# Design review: a minibinder against a GIY-YIG domain protein

The target was a GIY-YIG domain-containing protein from the Patescibacteria group, possibly represented here by a single domain.

Target sequence: MAYFVYMLLCEDGSYYTGITNDLVKRFRAHTQGLGASYTRSHRPVKIVYQESLPDKSSALKREHVVKQLTHAEKQLLCKAYVPQS

The binder was a helical miniprotein of 68 residues.

Starting sequence: QAEFKSPEDRRIARRVATVLAVQLGVLPTEPHLERLFSRFSAEEFRRFAEGDTVIQQRMLRIARRALQ

Predicted structure:
Amino acid sequence: MAYFVYMLLCEDGSYYTGITNDLVKRFRAHTQGLGASYTRSHRPVKIVYQESLPDKSSALKREHVVKQLTHAEKQLLCKAYVPQS
Amino acid sequence: QAEFKSPEDRRIARRVATVLAVQLGVLPTEPHLERLFSRFSAEEFRRFAEGDTVIQQRMLRIARRALQ
Repeated sequence: MAYFVYMLLCEDGSYYTGITNDLVKRFRAHTQGLGASYTRSHRPVKIVYQESLPDKSSALKREHVVKQLTHAEKQLLCKAYVPQS
Repeated sequence: QAEFKSPEDRRIARRVATVLAVQLGVLPTEPHLERLFSRFSAEEFRRFAEGDTVIQQRMLRIARRALQ
């Protein structure tokens, strides 16, 4: 079962990182205040990064790496992930 | 390492190297980052951070080989 690691941009400029097997359902939950305690206090605006992984174990490992990035590193990851070729 | 004489250059280089490793699915461990530091100049790291897509694509290709 495929999982996603994703990152949300919040209204205050902060980032939230999570995993899910259904990005649409999970993002909707976040915007409705049902996703996580962080996103209840920091209104999510949009998904700015997503990555597909083959299973939950891989996604959890990837999530931990992305969560440890600094704000500046997360900002760059989101910008550099979108190719312009 | 002469390319990282200023603290700002070092911060940029580490930020970009970390992002390169993450994009390649590689853990950004100190040995992996050090390999990337040796492959690119401070100017290349700065241009990557500024959004230069040509530099970004070239550095990603080189980084992939360097971290295999």

The site lay mainly along the target's helices and loops from Arg62 to Val82, with Tyr49 and Glu51 on a neighboring strand. All structures and outcomes below came from computational prediction, not from measurement. Each mutant was compared with its parent, the best design up to that point.

## 1. V22A

The starting design had no reliably modelled position on the target, so Val22, in binder helix 1, had no assignable contacts. Relative to this parent, V22A weakened the predicted association. The mutant could not be placed either, leaving no contacts to explain the result.

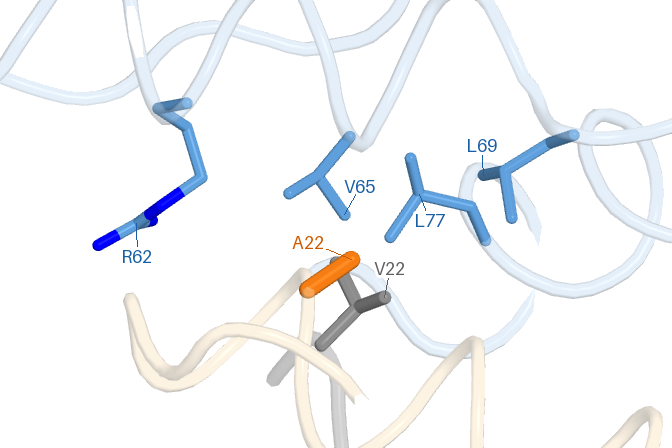
V22A, with the old side chain in gray, the new one in orange, and target Arg62, Val65, Leu69 and Leu77 in blue. Throughout, dashed lines are the polar contacts of just the one model drawn; only those that persist from model to model count as bonds in the text.

## 2. V22W

V22W gave the same unplaced position a large aromatic side chain. The computed consequence for complex formation was a loss. The binding mode remained unresolved, and with both a smaller and a larger residue faring worse, valine may have been near the preferred size.

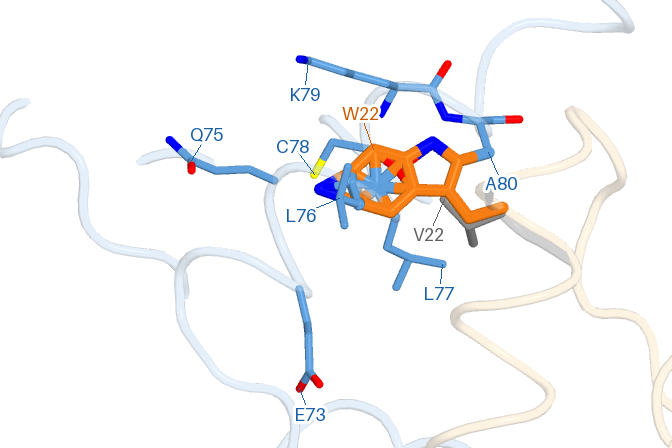
V22W, with the old binder laid onto the new pose, beside target Glu73 and Gln75 through Ala80.

## 3. Q23L

Q23L replaced a polar glutamine in binder helix 1, also without defined partners, with leucine. The mutant was predicted to bind far better and became the parent. It now had a defined pose, with Leu23 resting against target Leu77 and Tyr81. Leucine probably covered this hydrophobic patch without the cost of stripping water from an amide, helping to anchor the helix.

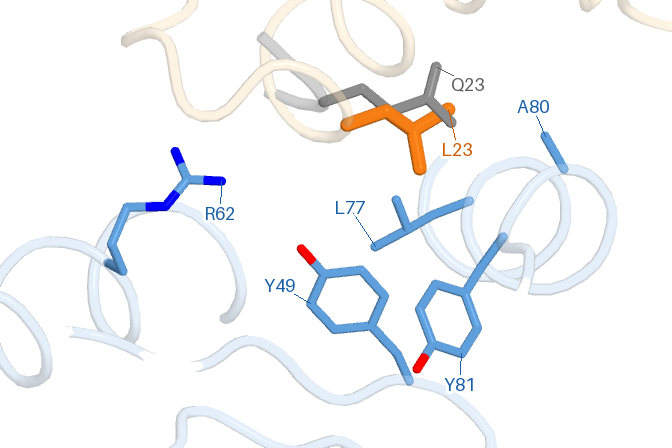
Q23L among target Tyr49, Arg62, Leu77, Ala80 and Tyr81.

## 4. V16P

V16P put proline into binder helix 1, where Val16 had only grazed target Leu76. The mutant was expected to lose much of its affinity. Pro16 made fuller contact with Leu76, but neighboring binder Arg15 lost its own contact there. Proline lacks the amide hydrogen that a helix needs, so local distortion probably outweighed the added packing.

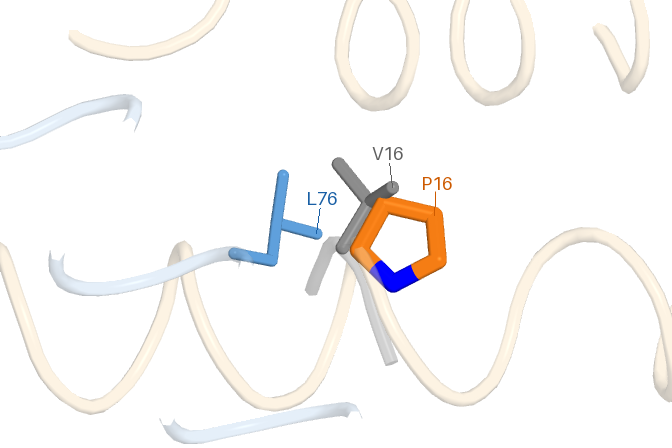
V16P beside target Leu76.

## 5. P28V

P28V changed a binder loop proline that lay against target Val65. Set against the parent, its modelled binding was far inferior. Val28 scarcely reached Val65. Since both side chains are nonpolar, the difference probably came from the proline ring, which could both fit the surface and restrain the loop.

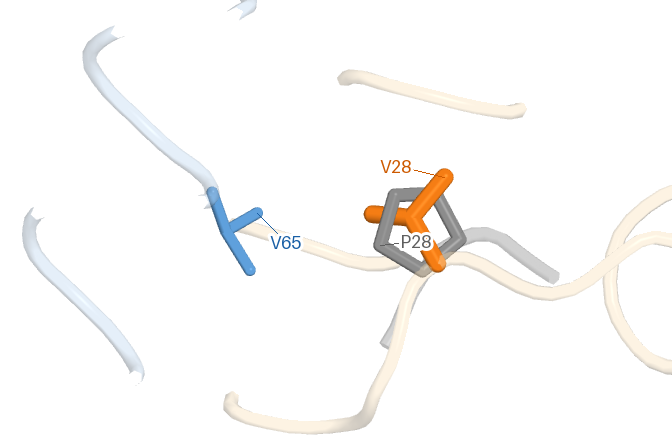
P28V beside target Val65.

## 6. A49K

Ala49, in binder helix 3, lightly brushed target Leu76, and A49K made it long and positively charged. The predicted association was disfavored relative to the parent. Lys49 kept only the same marginal contact, so it may have brought charge near a hydrophobic surface with nothing gained in return.

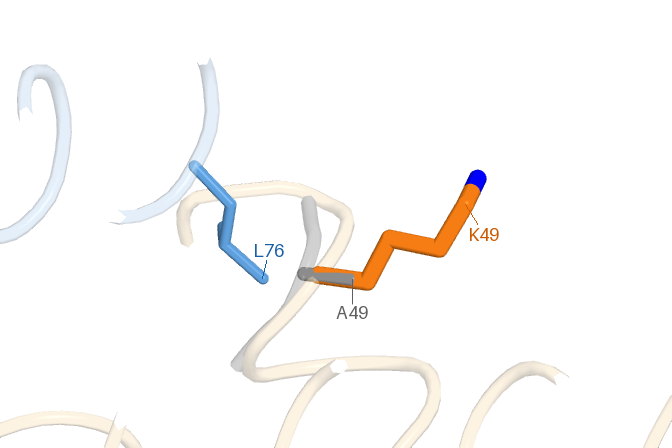
A49K near target Leu76.

## 7. V19Y

V19Y enlarged a valine in binder helix 1 that nestled among target Glu73, Leu76 and Leu77. The mutation greatly weakened the computed association. The binder could no longer be placed reliably, which suggested that the space between these target side chains was too tight for a phenol ring.

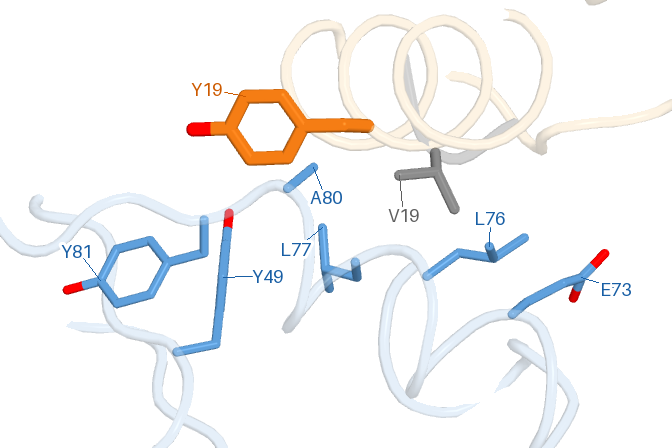
V19Y with target Tyr49, Glu73, Leu76, Leu77, Ala80 and Tyr81.

## 8. Q56R

Q56R lengthened a glutamine in binder helix 4 that only just reached target Ala80. The predicted effect on complex formation was a gain, and the mutation was carried forward. Arg56 lay against Ala80 and hydrogen-bonded to the backbone of target Lys79. Its reach and donor groups probably suited the end of this target helix, where backbone carbonyls tend to be available.

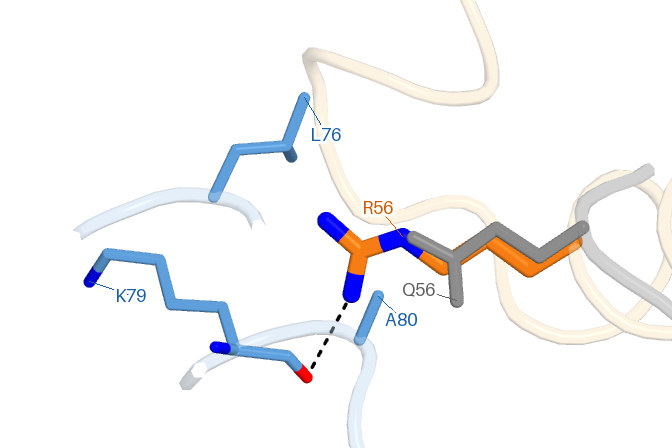
Q56R with target Leu76, Lys79 and Ala80.

## 9. F48Y+A49S

F48Y+A49S added hydroxyls to adjacent residues of binder helix 3. Phe48 had covered target Leu76 and Ala80, while Ala49 skimmed Leu76. The mutant was predicted to bind far worse than the parent. It had no dependable pose, possibly because polar groups were costly to bury against this nonpolar patch. The effects of the two mutations could not be separated.

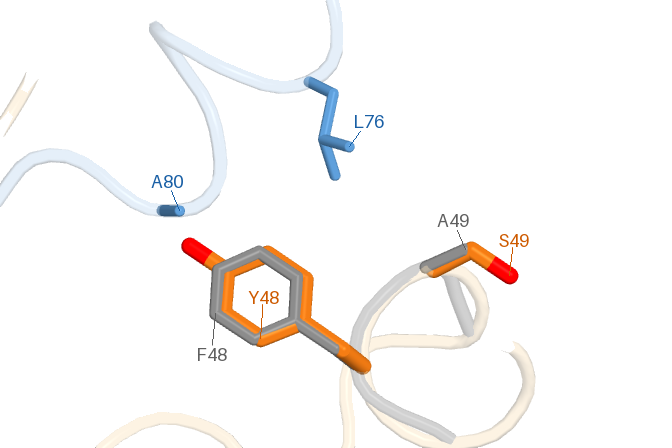
F48Y+A49S, laid onto the earlier design's pose, with target Leu76 and Ala80.

## 10. G25A

G25A added a methyl group to a binder loop glycine in faint contact with target Glu51 and Arg62. The mutant was expected to lose affinity. Ala25 stayed marginally in touch with Arg62 but no longer with Glu51. So small a change in contacts explained little, and the loop may have needed a backbone shape most accessible to glycine.

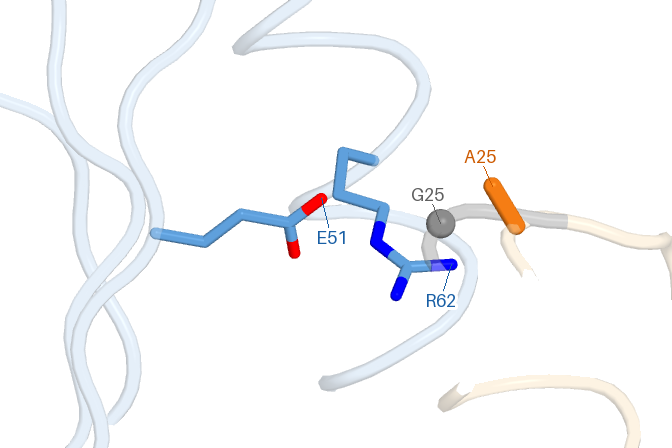
G25A near target Glu51 and Arg62.

## 11. A49S+R56Y

A49S+R56Y altered binder Ala49, at the fringe of target Leu76, and binder Arg56, which met target Ala80 and bonded to the Lys79 backbone. Modelled binding proved far inferior to the parent's. Ser49 still brushed Leu76 and Tyr56 still contacted Ala80, but the hydrogen bond was gone. Its loss was a plausible cause, although the serine could also have contributed.

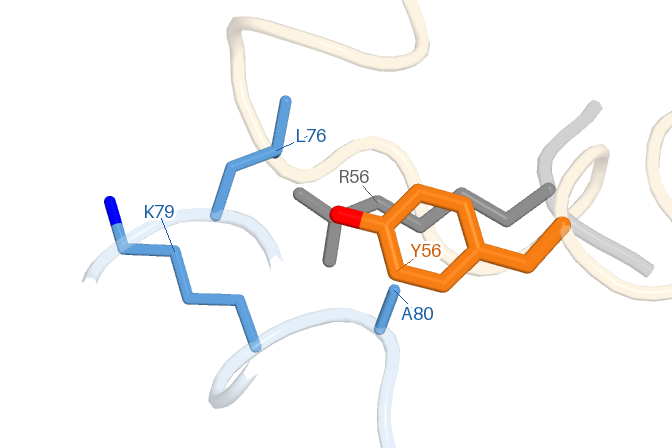
R56Y, from the double mutant, with target Leu76, Lys79 and Ala80.

## 12. G25A+R56I

G25A+R56I replaced both the binder glycine near target Glu51 and Arg62 and the arginine engaging target Lys79 and Ala80. The computed association was strongly disfavored. Ala25 only grazed Arg62, and Ile56 kept the Ala80 contact without the hydrogen bond. Binder Val22 also lost its contact with target Leu77, as did binder Pro28 with target Val65. Because G25A alone had cost less, the isoleucine probably added to the damage.

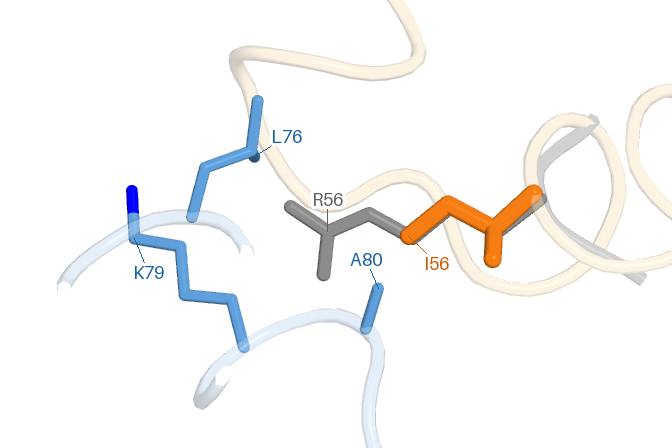
R56I, from the double mutant, with target Leu76, Lys79 and Ala80.

## 13. V26L+L60R

V26L+L60R changed binder loop residue Val26, whose backbone hydrogen-bonded to target Arg62, and Leu60 in helix 4, which had no consistent target partner. Together they strengthened the predicted association, and this mutant became the parent. Leu26 preserved the bond to Arg62, while Arg60 formed a new one to the backbone of target Ala80. That bond offered a likely explanation, but neither mutation was tested alone.

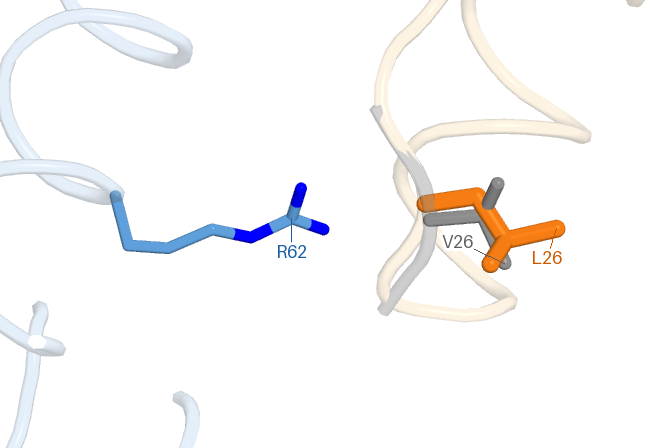
V26L, from the double mutant, beside target Arg62.

## 14. G25D

G25D introduced a carboxylate where binder Gly25 had lightly touched target Glu51 and Arg62. The mutant was predicted to bind far worse. Asp25 formed a salt bridge with Arg62 but also sat close to the negatively charged Glu51. That repulsion, added to the apparent cost of giving up glycine, probably outweighed the new ion pair.

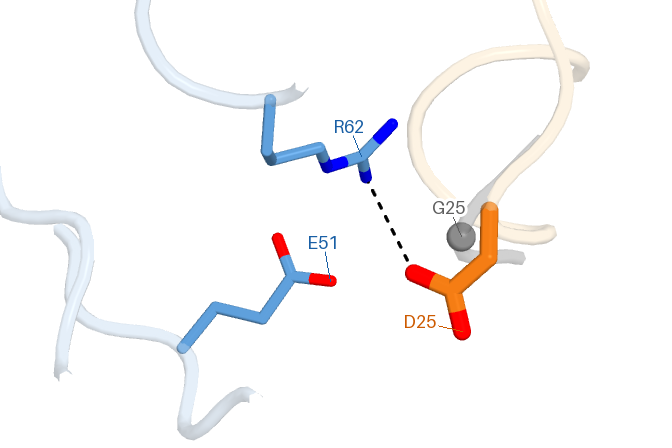
G25D with target Glu51 and Arg62.

## 15. L26P

L26P placed proline at the binder loop position whose backbone bonded to target Arg62. Expected affinity fell below the parent's. Pro26 retained only a glancing contact with Arg62, and the hydrogen bond moved to the backbone of binder Gly25. Proline may have forced the loop into a less favorable arrangement, for which the substitute bond did not compensate.

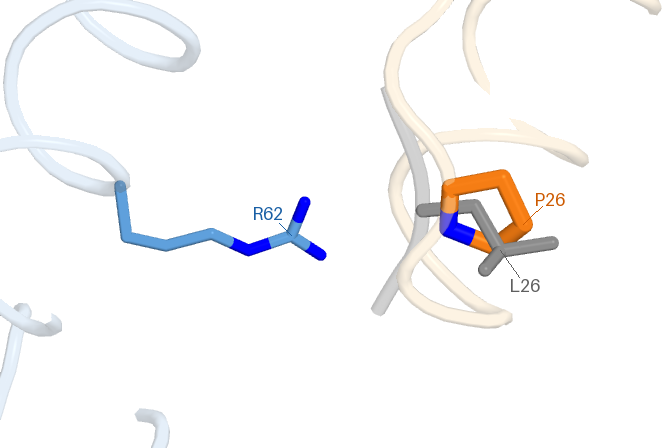
L26P beside target Arg62.

## 16. T18I

T18I made a threonine in binder helix 1, which leaned on target Glu73, fully nonpolar. Modelled binding was essentially indistinguishable from the parent's, and Thr18 was kept. Ile18 made the same contact, suggesting that either beta-branched side chain could serve and that the hydroxyl mattered little.

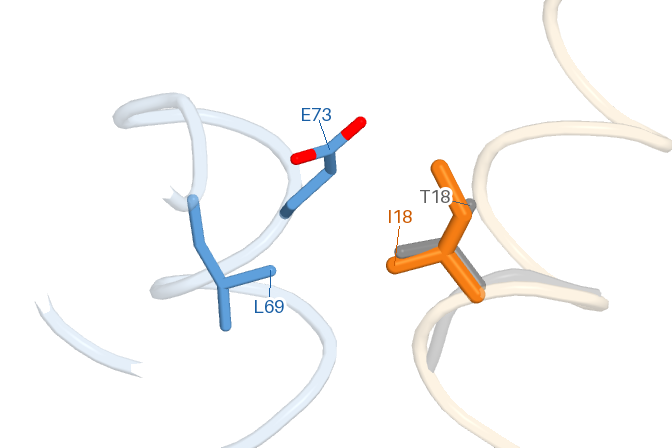
T18I with target Leu69 and Glu73.

## 17. V19I+G25Y

V19I+G25Y enlarged binder Val19, seated among target Glu73, Leu76 and Leu77, and binder Gly25, at the edge of target Glu51 and Arg62. The predicted association was less favorable than the parent's. Ile19 kept the valine's partners and Tyr25 lay against Glu51, but binder Thr18 lost its contact with Glu73. Extra bulk may have nudged helix 1, or losing glycine may have strained the loop, and the pair left both possibilities open.

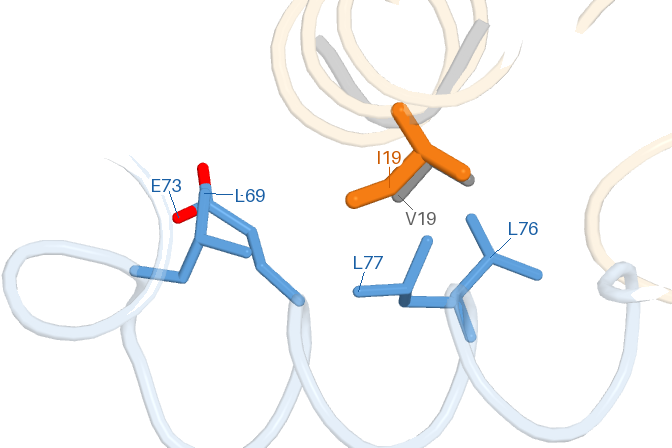
V19I, from the double mutant, with target Leu69, Glu73, Leu76 and Leu77.

## 18. R15V

R15V shortened an arginine in binder helix 1 that stretched across target Ala72, Glu73 and Leu76. The mutant was expected to suffer a large loss of affinity. No reliable pose remained. Valine was probably too short to cover the same surface, and it also lacked arginine's helical preference and its positive charge near Glu73.

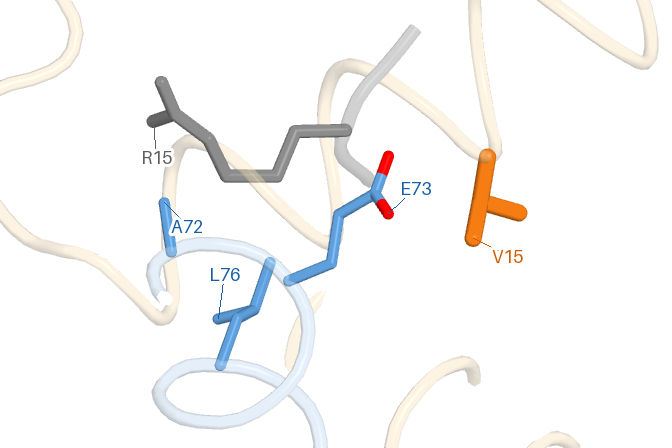
R15V, laid onto the earlier design's pose, with target Ala72, Glu73 and Leu76.

## The resulting design

The best design was mutant 13, which carried Q23L+V26L+Q56R+L60R. It was predicted to bind far better than the starting design, and its interface was modelled with confidence.

Final sequence: QAEFKSPEDRRIARRVATVLAVLLGLLPTEPHLERLFSRFSAEEFRRFAEGDTVIRQRMRRIARRALQ

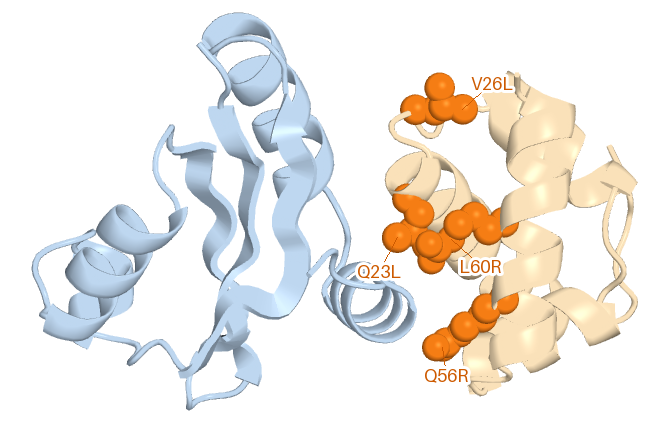
The whole final complex, with the target in pale blue, the binder in pale orange, and side chains that differ from the start as orange spheres.

## What the target wanted from a binder

The predictions favored a closely fitted nonpolar face over target Leu76, Leu77, Ala80 and Tyr81. Binder Val19, Leu23 and Phe48 formed its center, with leucine at 23 giving the clearest gain. Binder Val16 added contact with target Leu76, and binder Val22 met target Leu69 and Leu77. At the rim, the long Arg15 was preferred to valine, while binder position 18 accepted threonine or isoleucine.

On one flank, the models favored binder Gly25 and Pro28 in the loop, with the proline against target Val65 and the backbones of binder Val22 and Leu26 bonded to target Arg62. On the other, they favored long hydrogen-bond donors, with binder Arg56 and Arg60 reaching the backbone of target Lys79 and Ala80, respectively. The evidence was firmer for Arg56, since Arg60 arrived together with Leu26.

The predictions argued against proline at binder positions 16 and 26, tyrosine at 19, alanine or tryptophan at 22, lysine at 49, and paired hydroxyls at 48 and 49. They also disfavored every mutant that replaced Gly25, even the one that gained a salt bridge.